Designing a minibinder against PhnH

The binder covered a largely helical face of PhnH, where exposed hydrophobic side chains are bordered by charged residues and loops. The target is this phosphonate C-P lyase system protein from Alphaproteobacteria, and the starting design was a helical minibinder of 63 residues. All structures and binding outcomes here were computed, and none was measured.

Target sequence: MATTLEIPTIYRPNNQQRLFRLLLDAMAHPGSVAALSAWTDEAPAYLAVLAALCDGAVTIADLDAMLEDADWRFLEAARADFAGARFIVARGDRSPAAGLAPTLGDLTAPEMGATIILVIAELVRPGLSVQASGPGIKGTREISLGTLDQEWITRRADWVRFFPMGVDLLICDRARVLALPRSTRIKSEGAAS

Starting binder: MDEVMEKVYEVLKKLFSGEEISPELLRKAEYVFYLAEKYGKEVVVEKLRELGMDEAADELERW

Co-folded model of the target and the binder:
Amino acid sequence: MATTLEIPTIYRPNNQQRLFRLLLDAMAHPGSVAALSAWTDEAPAYLAVLAALCDGAVTIADLDAMLEDADWRFLEAARADFAGARFIVARGDRSPAAGLAPTLGDLTAPEMGATIILVIAELVRPGLSVQASGPGIKGTREISLGTLDQEWITRRADWVRFFPMGVDLLICDRARVLALPRSTRIKSEGAAS
Amino acid sequence: MDEVMEKVYEVLKKLFSGEEISPELLRKAEYVFYLAEKYGKEVVVEKLRELGMDEAADELERW
């Protein structure tokens, strides 16, 4: 009499508390790679990130059909089109669709701008690099973005032009996450902005 | 430049050590965290109160 379903670790309360603290630290240190290996035997890092950030009060636009029916049940977030979604999940090693226009929030609630979770093959592999500065970065720092498609950085530049409105990026490979909040400044010189 | 940012990070980290954390709380903190360098302490305190994070706002205000 084997059980047929157990609640995945990423949704259990004690594990979510650890995830929350790890994500706070990652957001406080943009460009630093955080390991989610405690959770990624059962689930990819992007799903752990969604589990920590989403509940029934938010919406998700799943642009590349990455979420299965069971994932939707556990996340409890509603499906939405990208134009109104609080969270967007997409493959980051492809260019964004030309028509992608995430919500940027508004002056009364800039925190309602979209958080975009980008799933790539490898964060720690040589690939795209940018020069970055801003909150949580001492001086100017080179940030390695691995296999992220450069066009995501190009499009981000337009989306964050009118701070405090904008979007935040969380870039995940199988077991790791890196944050590029809207406040992080990407320099146009040297590396891709 | 980063002094207010570091204090906000410490205040939020302390809050998250002692409180049950939820997706809603983490989402609220996500944004407040990045205002600090640009807008300074007073704006961050005001935003924390608007988001219902009064204990964090009180601690930051006293700093």

Each step mutated the current lead, initially the starting design, and was compared with it. Mutations always refer to the binder.

The first step, F33->P with E59->Y, was predicted to impair binding severely. The binder's F33, in helix 2, had rested against target M27 and A28, while its E59, in helix 4, had no lasting contact. Proline removes the aromatic ring and can strain a helix, but the variant could not be placed reliably on the target, leaving the cause open.

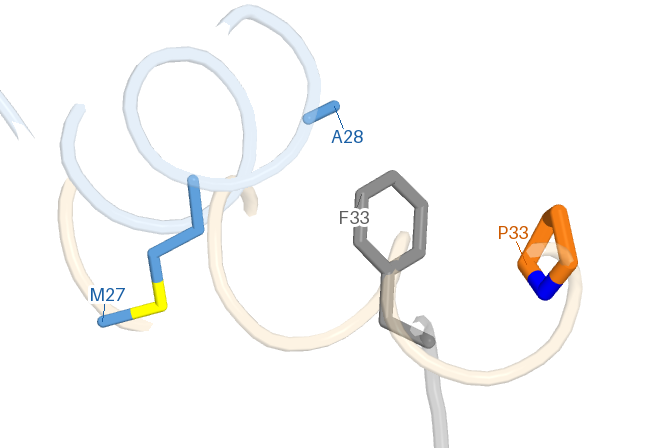
F33->P is overlaid on the earlier pose near target M27 and A28, with the old side chain gray, the new one orange and target residues blue. Here and below, any dashes link polar atoms that lie close in one sampled model; the text goes by what most predictions agree on, which may be fewer bonds.

With E20->L and E59->Y, the design was predicted to bind far worse. The binder's loop residue E20 had only grazed target Q17, so the old contacts offered little explanation, and the new pose was uncertain. E59->Y was common to both steps so far, though never tested alone.

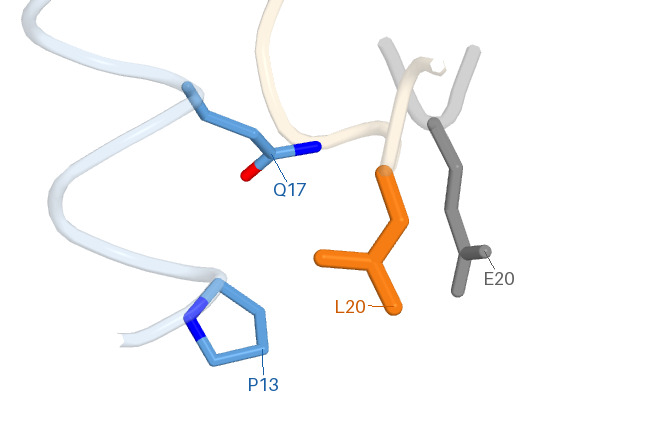
E20->L is shown with target P13 and Q17.

Next came I21->Y and S22->M, which were predicted to impair binding. In the binder's loop, I21 had leaned on target Q17 and F20, and S22 had brushed the same phenylalanine. No dependable pose emerged; the larger side chains may have crowded this corner.

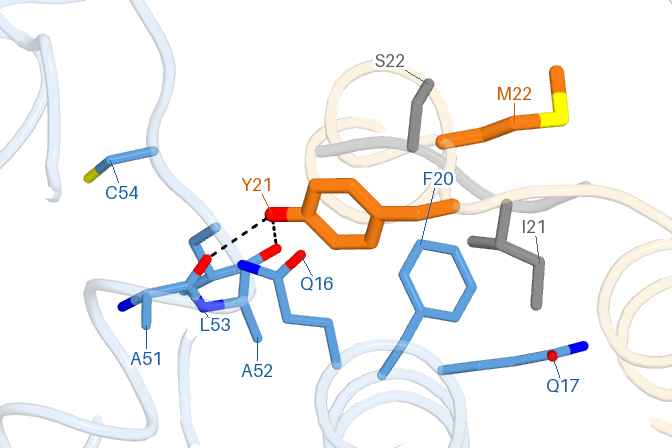
I21->Y and S22->M appear near target Q16, Q17, F20 and L53.

E30->L together with W63->M was predicted to improve binding. The binder's E30, in helix 2, had touched target M27 and formed a salt bridge with R86, but also sat near the like-charged D168. Leucine gave up the bridge and packed against target L24 and M27, although the binder's F33 lost touch with M27. Binder position 63 made no lasting contact either way, so the likelier explanation was that leucine suited the greasy patch and removed the repulsion. This became the current lead.

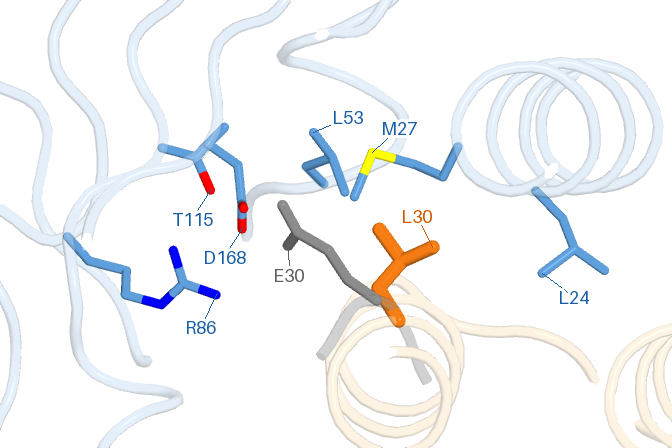
E30->L is shown among target L24, M27, R86 and D168.

The combination of S17->E, P23->V and L30->M was predicted to bind worse. The binder's P23, early in helix 2, had nestled against target F20 and the stretch from A52 to D55, whereas valine touched only F87. Methionine kept target M27 but lost L24, and the binder's R27 lost its salt bridge to target D55, suggesting that the helix had shifted. Binder position 17 remained peripheral.

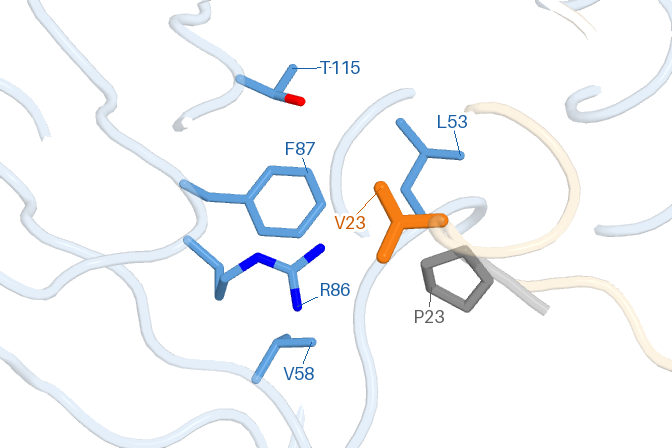
P23->V is shown near target L53, V58 and F87, with the old binder overlaid on the new pose.

A large loss of binding was predicted for Y9->I, R27->M and E37->L. The binder's Y9, in helix 1, had lain across target L24, D25, A28 and H29, hydrogen bonding to D25. Its R27 had paired with target D55, bonded to the L53 backbone and rested on V58 and F87, while its E37 had touched target P135 and bonded to S183. None of the replacement side chains can make those polar bonds, which may explain why no convincing pose was found.

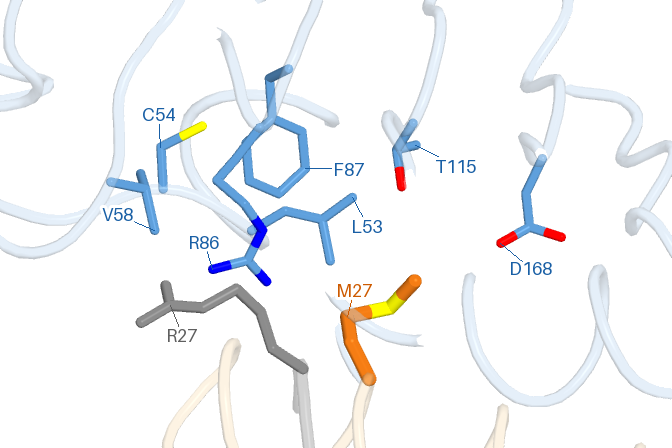
R27->M is shown with target L53, C54, V58 and F87.

P23->V, now paired with E24->Q, was predicted to impair binding sharply, and the placement was unreliable. The binder's E24 had only skimmed target D55, so suspicion fell more on losing the proline. Its compact ring suits the start of a helix and probably fitted the surface around target A52.

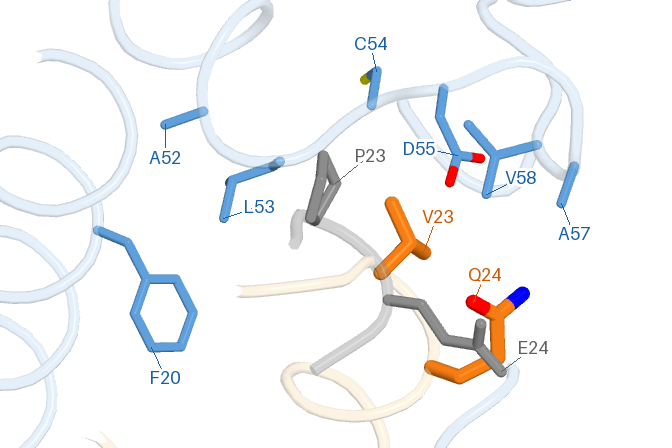
P23->V and E24->Q appear beside target F20, A52, L53 and D55.

After K13->R, F33->P and Y34->I, the design was predicted to bind worse. In helix 1, arginine reached a salt bridge with target D25, though it also approached the positive R21. Isoleucine kept the tyrosine's contacts with target F163 and R182. Proline, however, gave up the packing on target L24 and A28, and the binder's Y9 lost its bond to target D25 and its contact with H29. Those losses may have outweighed the new bridge.

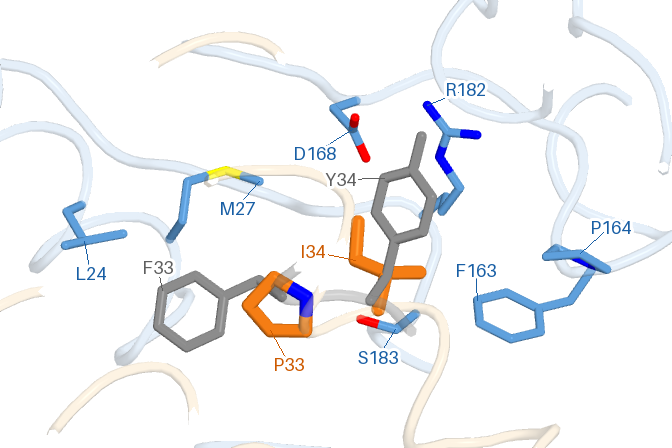
Y34->I and F33->P are shown with target L24, M27, F163 and R182.

The step combining S17->Y, P23->F and E24->R was predicted to bind much worse. The binder's S17 and E24 had been marginal contacts, while its P23 sat close against target A52 through D55. Phenylalanine may not have fitted there, but without a trustworthy pose that remained a guess.

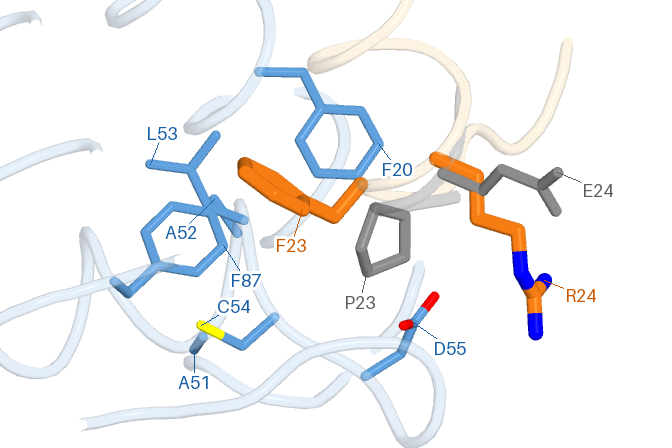
P23->F and E24->R are overlaid on the earlier pose near target F20, A52, L53 and D55.

R27->Y and L30->F were predicted to impair binding greatly. Tyrosine cannot reproduce the arginine's salt bridge to target D55, and phenylalanine is bulkier than the leucine that had fitted against target L24 and M27. Either could explain why the model found no clear placement.

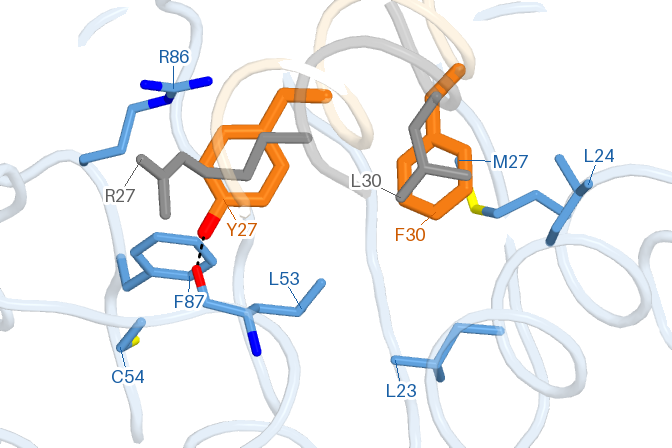
R27->Y and L30->F appear among target L24, M27, L53 and F87.

Three glutamine mutations, M1->Q, S22->Q and E24->Q, were predicted to weaken binding. The binder's N-terminal residue lost its contact with target G136, its position 22 no longer brushed target F20, and its position 24 still grazed target D55. New hydrogen bonds appeared elsewhere, to target G136 and Q17, so the contacts did not clearly explain the decline.

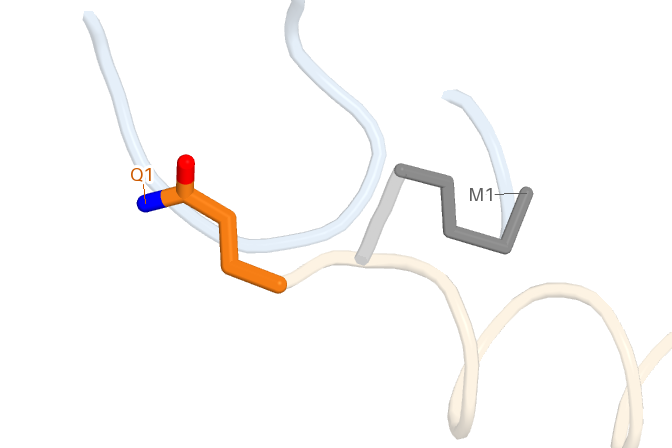
M1->Q is shown with the old binder overlaid on the new pose and no target residue close enough to draw.

For R27->K with E37->Y, the prediction was again much worse binding, with no reliable pose. Lysine keeps the charge but lacks arginine's flat guanidinium group, which may be needed to engage target D55 and the L53 backbone together. Tyrosine also replaced the glutamate bonded to target S183, so the effects could not be separated.

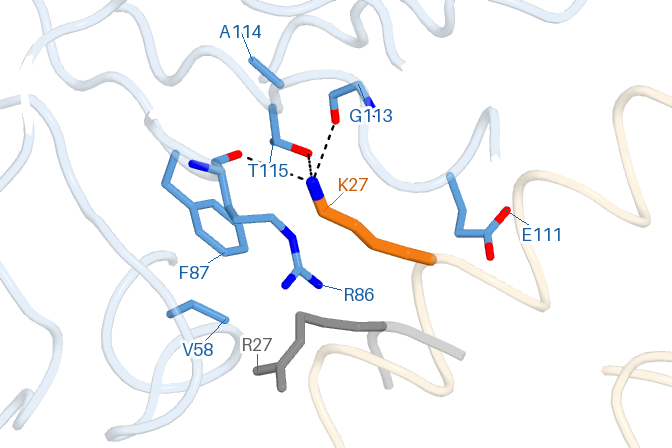
R27->K is shown near target V58, R86, F87 and E111.

Y9->V, L30->Y and K38->V together were predicted to bind far worse. The valines shortened side chains that had reached the target's D25 region and F163, respectively, while tyrosine brought bulk and a hydroxyl to the patch at target L24 and M27. The pose was too uncertain to show which mattered.

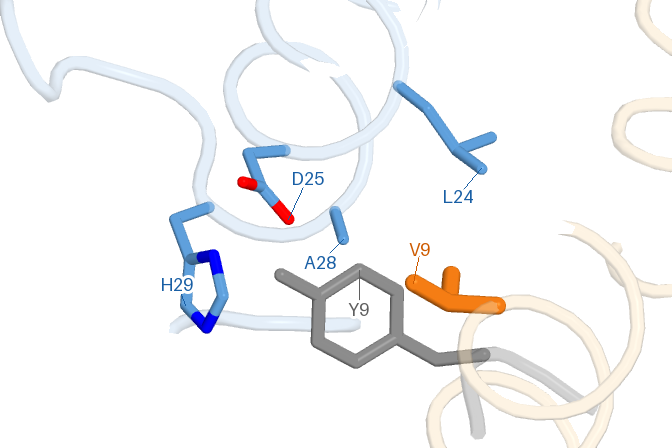
Y9->V appears with target L24, D25, A28 and H29.

S22->T, Y31->S and F33->P were predicted to leave binding about unchanged. Threonine still brushed target F20, and serine, in helix 2, kept the contacts with target P110 and E111 while adding a hydrogen bond to E111. Proline again left the interface and the binder's Y9 lost its bond to target D25, but helix 1 gained contacts with target P135, G136 and S183, perhaps compensating. Proline was evidently tolerable in this setting, though the current lead stayed in place.

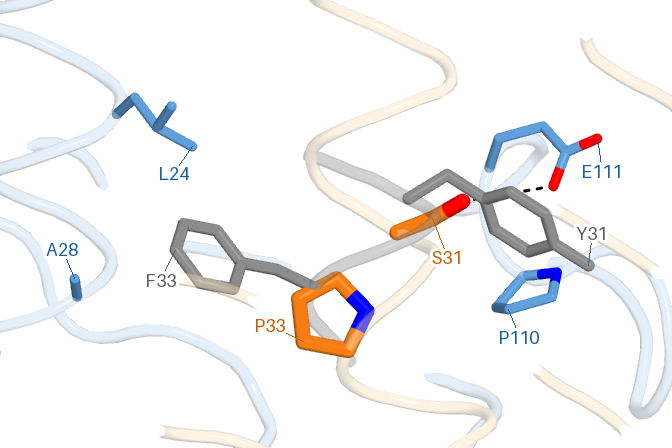
Y31->S and F33->P are shown with target L24, A28, P110 and E111.

With L15->H, E20->L and Y34->I, the design was predicted to bind better. Binder position 15 stayed off the interface, and the new leucine just reached target Q17. Isoleucine traded the tyrosine's contacts with target F163 and R182 for M27 and P181, while the binder's F33, L35 and K38 gained target M27, F163 and P164, respectively. The smaller side chain may have let helix 2 settle, although it had not made that trade alongside F33->P earlier. All three mutations entered the current lead.

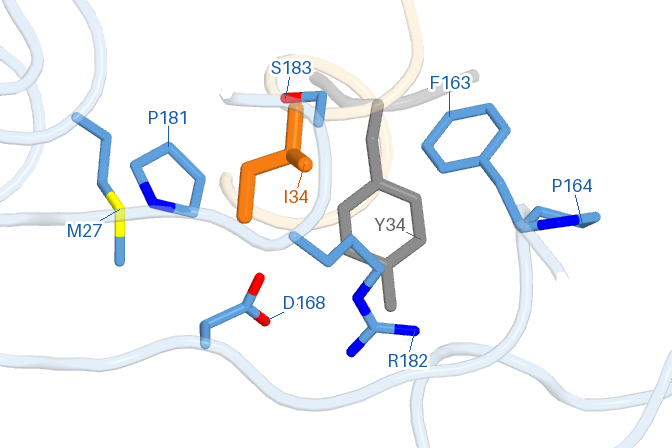
Y34->I is shown among target M27, F163, P181 and R182.

Y9->G, S17->E and F33->L were predicted to impair binding. Leucine preserved the phenylalanine's contacts with target L24, M27 and A28, and glutamate stayed peripheral. Glycine lost all of the tyrosine's contacts, the likeliest cause, even though the binder's K13 now paired with target D25. Helix 2 also lost packing against target F163, P164 and P181.

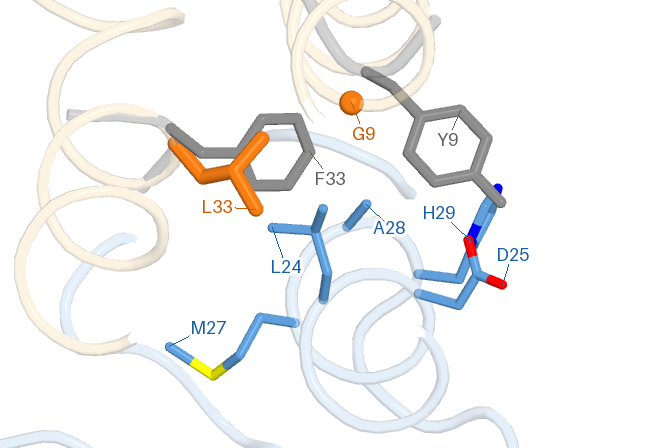
F33->L and Y9->G appear with target L24, D25, M27, A28 and H29.

K13->R with L26->R was predicted to improve binding greatly. The binder's K13 had only grazed target R21 and L24; arginine lay along both and formed a salt bridge with D25, despite the nearby positive charge. In helix 2, L26 had rested on target F20 and L53. Its replacement kept F20, added Q16 and hydrogen bonded to the A52 backbone, while the binder's P23 lost target L53 and C54. Arginine's ability to pack along its stem and bond at its tip probably suited both sites, though neither mutation was tested alone. Both were kept.

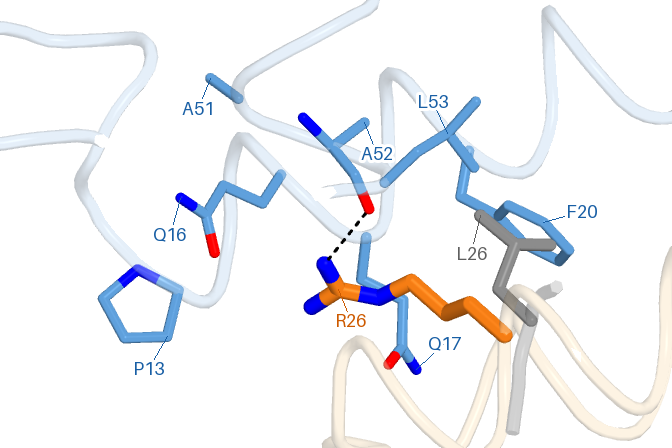
L26->R is shown near target Q16, F20, A52 and L53.

That design was the best overall, with a confidently modelled interface and far better predicted binding than the start. It carried K13->R, L15->H, E20->L, L26->R, E30->L, Y34->I and W63->M.

Final binder: MDEVMEKVYEVLRKHFSGELISPELRRKALYVFILAEKYGKEVVVEKLRELGMDEAADELERM

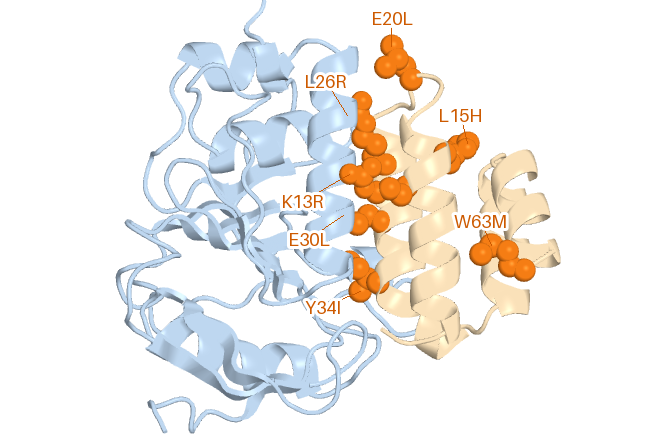
The final complex shows the target in pale blue, the binder in pale orange and the side chains changed from the start as orange spheres.

For this target, the predictions favor a hydrophobic center with polar anchors around it, though mutations always came in groups, so single-position preferences are inferences. Binder L30, F33 and I34 covered the patch formed by target F20, L24, M27, A28 and P181, and binder L35 and K38 extended the packing to target F163 and P164. At the edges, the favored residues were Y9 and R13 facing target D25, R26 reaching the target's A52 backbone, and R27 engaging its D55 and L53 backbone.

The predictions argue against replacing binder Y9, P23 or R27, since every variant that did so fared worse, and against a charged or aromatic residue in place of the leucine at binder position 30. Binder positions 31 and 33 looked more forgiving, although proline at 33 gave up its target contacts and never appeared in an improved design.